# Single-residue replacements in a minibinder against a DUF488 domain-containing protein

The target was a DUF488 domain-containing protein from Alphaproteobacteria.

Target sequence: MPSVLYTVGYEGADIVHFLRTLQDCGIKRLIDIRDVPISRKRGFSKTALANALEEQGIAYIHLKALGDPKAGREAMRRGDYPAFLEIYSSHIATTEGQKALRKAVELAEESPSILLCYERSPTHCHRTVVAKEMALLTDFTVKNVGVNP

Starting binder sequence: LSKNLKNPTPEQAYELLDMAIAVFEMETDFPPEEQAENKRYAAILKAYYASVEAGKKSKGIPGVKELLTNEPFDDNEDIRDLFEALYSYPKQ

All structures and binding outcomes described here were computed, and none was measured.

## L82→D

The L82→D form of the binder was predicted to grip the target far less tightly than the starting design and was discarded. In helix 4 of the binder, L82 had rested against target I38, whereas aspartate made no stable contact. Binder D78 also lost its packing against target I38 and S45. A short, charged side chain was probably a poor substitute for leucine beside a hydrophobic residue.

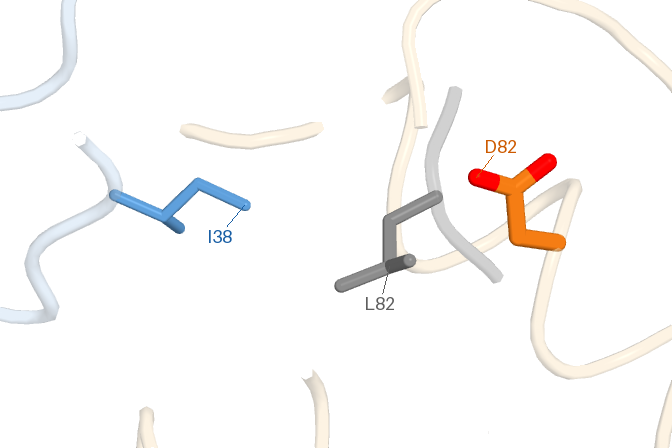
L82→D beside target I38, with the old side chain in gray, the new one in orange and target residues in blue. Only one of the repeated predictions is pictured each time, with dashes for its possible hydrogen bonds; a bond that most other predictions lack is treated as absent in the text.

## D78→M

Versus the working design, still the starting sequence, the D78→M variant was predicted to be a much weaker binder and was rejected. D78, in helix 4, had lain against target I38, S45 and T47, hydrogen-bonding to the T47 side chain and the backbone of K46 and T47. Methionine retained only the I38 contact. The likely cause was removal of the carboxylate, a group well suited to accepting hydrogen bonds from backbone amides and hydroxyls.

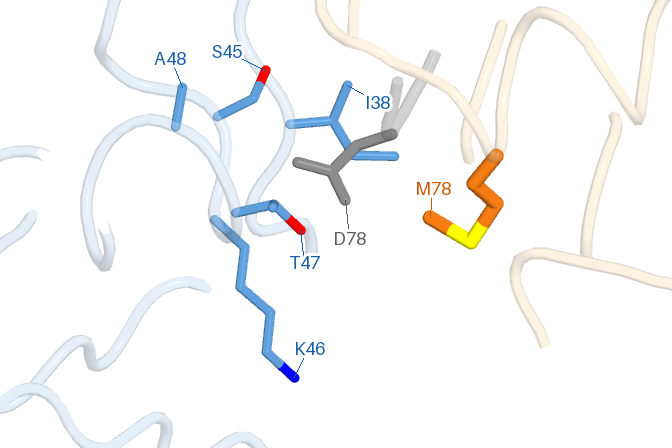
D78→M with target I38, S45, K46, T47 and A48.

## E25→N

The E25→N variant was built from the working design and, in the model, bound neither more strongly nor more weakly, so it was not kept. E25, in helix 1, had formed a salt bridge with target R77, which the shorter, neutral asparagine only grazed. That ion pair apparently contributed little.

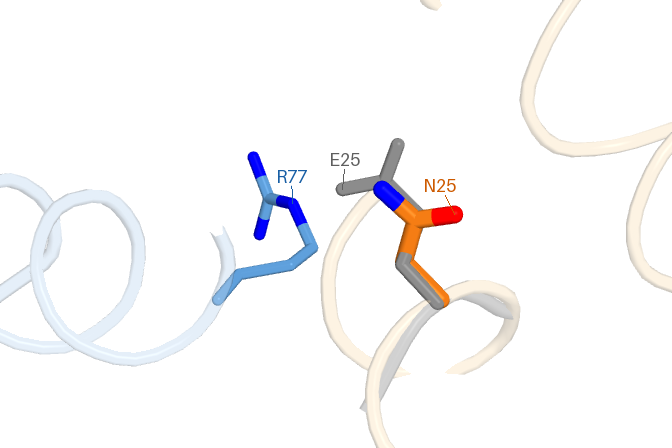
E25→N near target R77.

## L82→R

The L82→R form was expected to hold the target far less tightly and was dropped. Arginine kept no lasting target contact in place of leucine's packing on target I38. The binder also shifted on the target, and its N76 lost a hydrogen bond to the backbone of target S39. Since both charges fared badly here, the position probably needed a nonpolar side chain, whether to cover I38 or to support the binder's own fold.

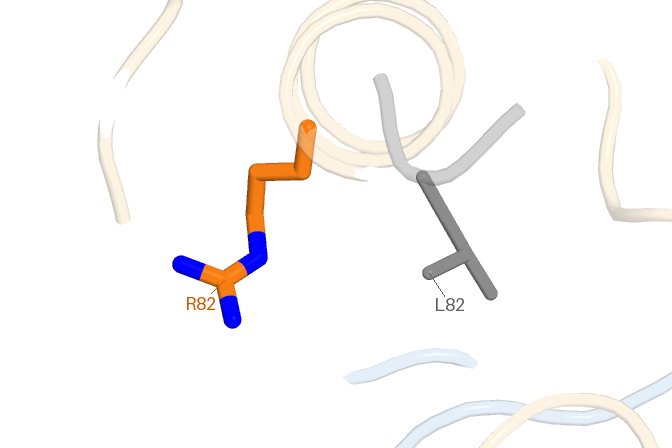
L82→R, with the old binder laid onto the new pose and no target residue close enough to draw.

## E71→K

Compared with the working design, the E71→K variant was predicted to be the stronger binder, and it became the new working design. Loop residue E71 had formed a salt bridge with target R40, while lysine had no persistent partner on the target. The contacts did not explain the gain, although the result suggested that this salt bridge was dispensable.

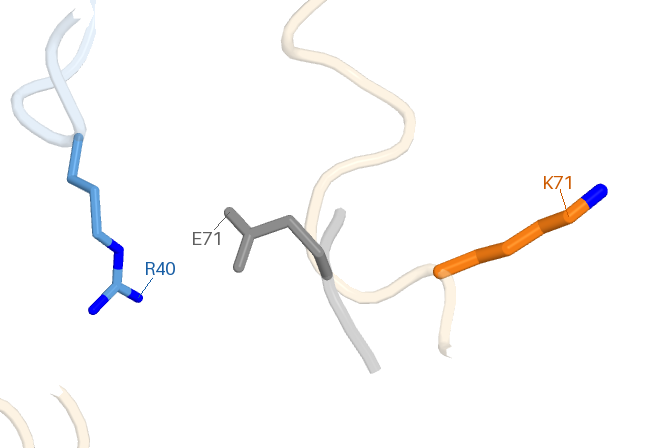
E71→K near target R40.

## M26→Y

Built on the design carrying K71, the M26→Y variant was neither stronger nor weaker in predicted binding and was set aside. M26, in helix 1, had leaned on target R73. Tyrosine preserved that contact, reached target Y118 and hydrogen-bonded to target E119, while binder V23 lost contact with target R40. The larger ring was accommodated without evident benefit.

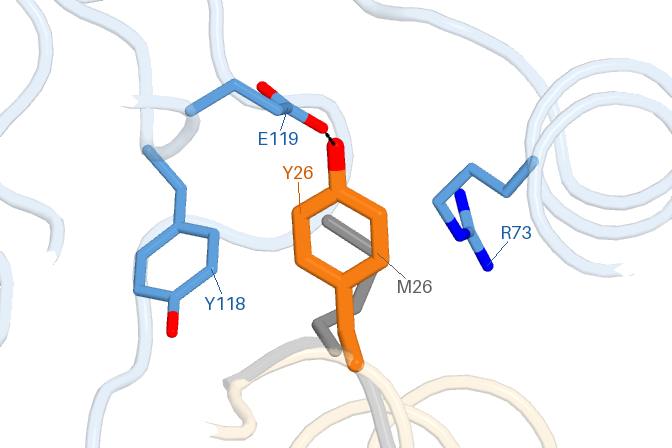
M26→Y with target R73, Y118 and E119.

## P72→Q

The P72→Q form was predicted to grip the target more tightly, and the replacement was carried forward alongside K71. Proline at this loop position had made no consistent target contact, but glutamine hydrogen-bonded to target R40. Binder E37 also gained a salt bridge to R40, while binder V23 lost its packing on that arginine and binder E27 its hydrogen bond to the R40 backbone. The gain may have reflected a better arrangement of polar partners around the guanidinium group, perhaps helped by freeing the loop from proline's constraint.

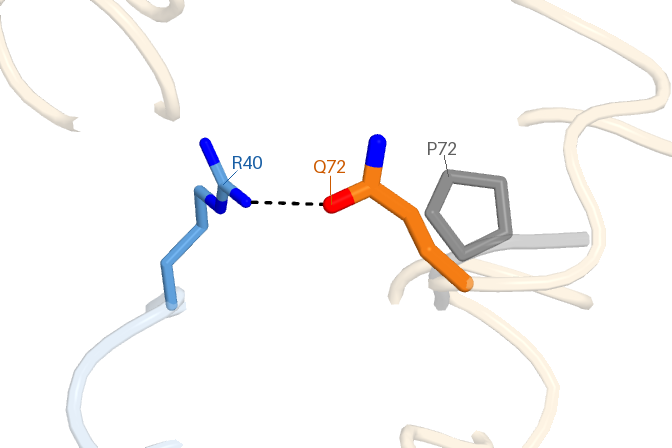
P72→Q beside target R40.

## P32→E

Versus the working design, now containing K71 and Q72, the P32→E variant was predicted to be an equally good binder and was not adopted. Neither side chain at this helix 2 position engaged the target steadily, consistent with the added charge having little effect.

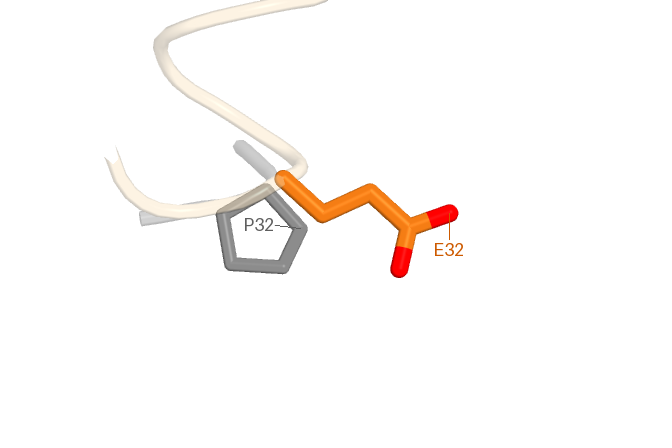
P32→E, with no target residue close enough to draw.

## T28→P

The T28→P variant, made from the working design, showed about the same computed binding and was not retained. Loop residue T28 had hydrogen-bonded through its backbone to target Y118, whereas proline packed against that tyrosine. The flanking binder residues gave up some packing, E27 with target S39 and K41, and D29 with target G12. The new ring contact may have offset these losses.

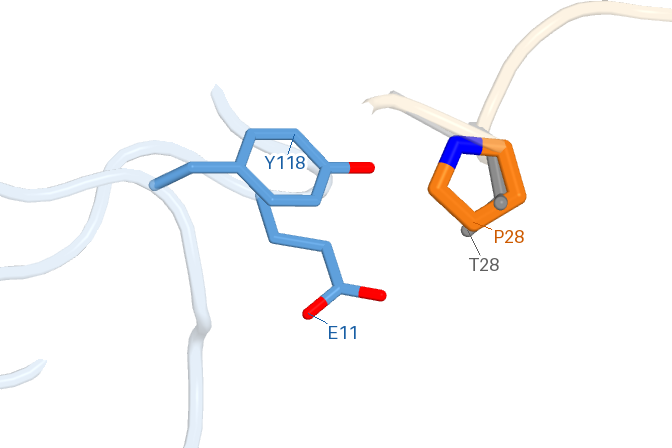
T28→P with target E11 and Y118.

## Y49→R

The Y49→R form was modelled as gripping the target about as tightly, leaving the working design unchanged. In that design Y49, in helix 2, hydrogen-bonded to target K70. Arginine instead placed a positive charge near the lysine. Neither the lost bond nor the possible repulsion seemed to matter much, perhaps because flexible side chains can stay solvated.

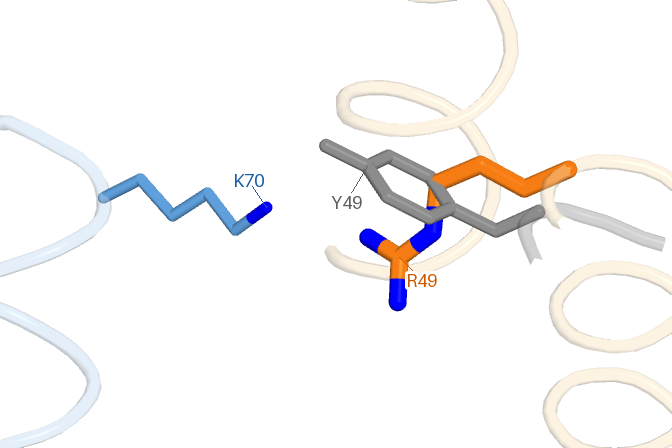
Y49→R near target K70.

## Y41→F

Against the working design, the Y41→F variant was expected to be an equally good binder and was not carried forward. Both rings at this helix 2 position only brushed target R40, so the hydroxyl appeared unimportant. Elsewhere, binder Y49 lost its hydrogen bond to target K70, and binder I79 its packing on R40, without apparent cost.

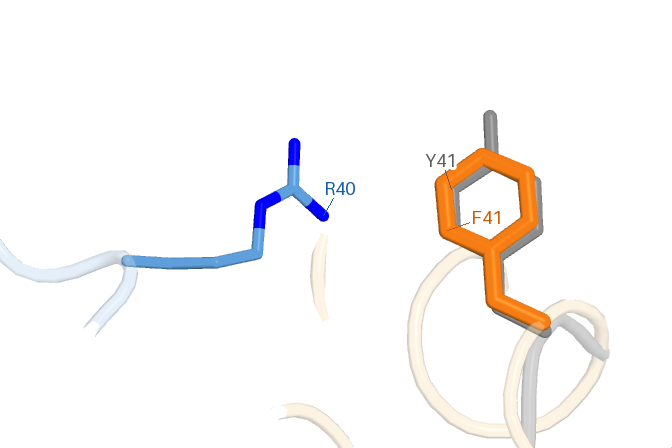
Y41→F near target R40.

## A22→Q

The A22→Q variant was derived from the working design and was predicted to bind with similar strength, so alanine was kept. A22, in helix 1, had sat against target V36. Glutamine maintained this contact and extended to hydrogen-bond with target R73 and R77. However, binder E25 lost its salt bridge to R77, and binder M26 its packing on R73. The replacement seemed largely to redistribute the partners of these arginines.

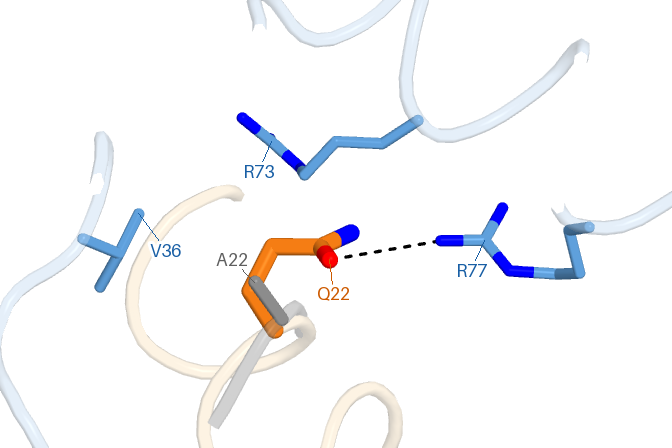
A22→Q with target V36, R73 and R77.

## T28→F

The T28→F form was predicted to hold the target just as tightly and was not taken further. Phenylalanine preserved the backbone hydrogen bond to target Y118 and added no contact of its own. Together with the proline result, this suggested that side-chain identity mattered little at binder position 28.

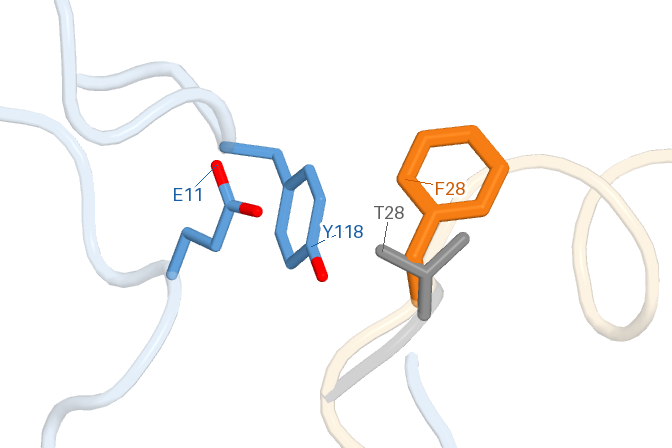
T28→F with target E11 and Y118.

## E25→R

Relative to the working design, the E25→R variant was an equally good binder by prediction, and glutamate stayed. The salt bridge to target R77 gave way to a pairing of like charges, although the new arginine still lay against R77 and hydrogen-bonded to it through the binder backbone. Acidic, neutral and basic residues had thus performed similarly here, implying little dependence on charge.

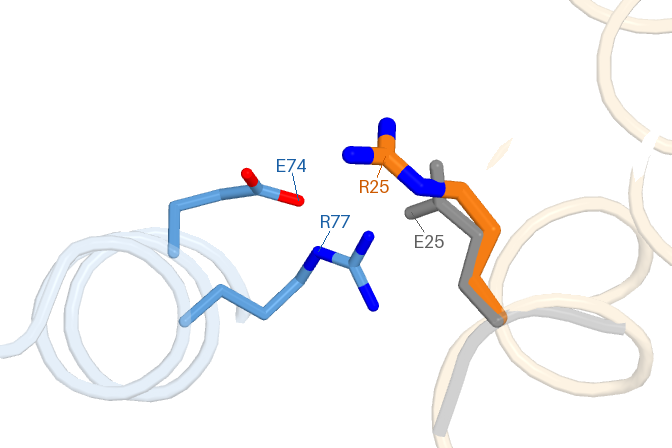
E25→R with target E74 and R77.

## E27→R

The E27→R variant was built from the working design, proved the weaker binder in the model and was rejected. Loop residue E27 had hydrogen-bonded to target Y10 and S39 while nestling against them and target K41 and Y118. Arginine abandoned this site and contacted target R77 instead. Binder T28 also lost its backbone hydrogen bond to Y118. A site offering hydroxyl donors and a lysine probably suited a carboxylate better than a longer, positive side chain.

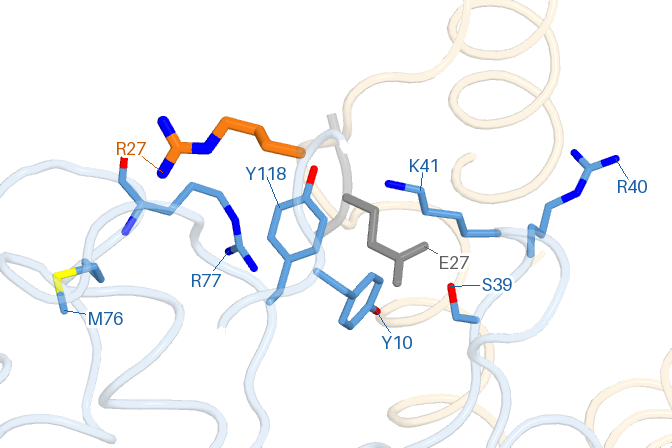
E27→R with target Y10, S39, R40, K41, M76, R77 and Y118.

## The resulting design

The best design overall combined E71→K and P72→Q. It was predicted to bind more strongly than the starting design, and its interface was modelled with confidence.

Final binder sequence: LSKNLKNPTPEQAYELLDMAIAVFEMETDFPPEEQAENKRYAAILKAYYASVEAGKKSKGIPGVKELLTNKQFDDNEDIRDLFEALYSYPKQ

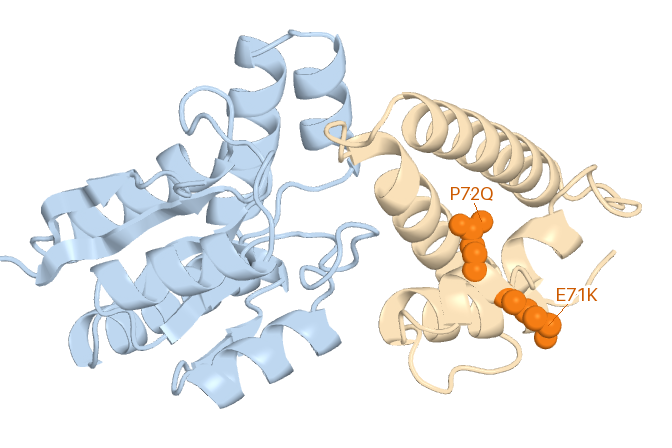
The final complex, with the target in pale blue, the binder in pale orange and the side chains that differ from the start as orange spheres.

## What the predictions favor against this target

The predictions favor acidic side chains in the target's polar sites: binder D78 against target S45, K46 and T47, and binder E27 against target Y10, S39 and K41. Binder D29 engaged target G12, K41 and Y118 in a similar way, but was never varied.

Nonpolar residues appear suited to target V36 and I38, which were covered by binder M19, A22, V23 and I79. Of these, only A22 was tested, and it tolerated glutamine. Leucine was preferred at binder position 82, even though it was not among the final design's direct contacts.

Around target R40, the predictions favor the glutamine at binder position 72. It joined binder E37 and N38 as polar partners, with binder F24, F30, F73 and I79 packing against the arginine. Lysine was preferred to glutamate at binder position 71, so complementary charge alone was an unreliable guide.

Binder positions 22, 25, 26, 28, 32, 41 and 49 accepted the replacements tried, and extra contacts there brought no predicted gain. The changes the predictions argue against are a charge of either sign at binder position 82, a hydrophobic substitute such as methionine for D78, and charge reversal at E27.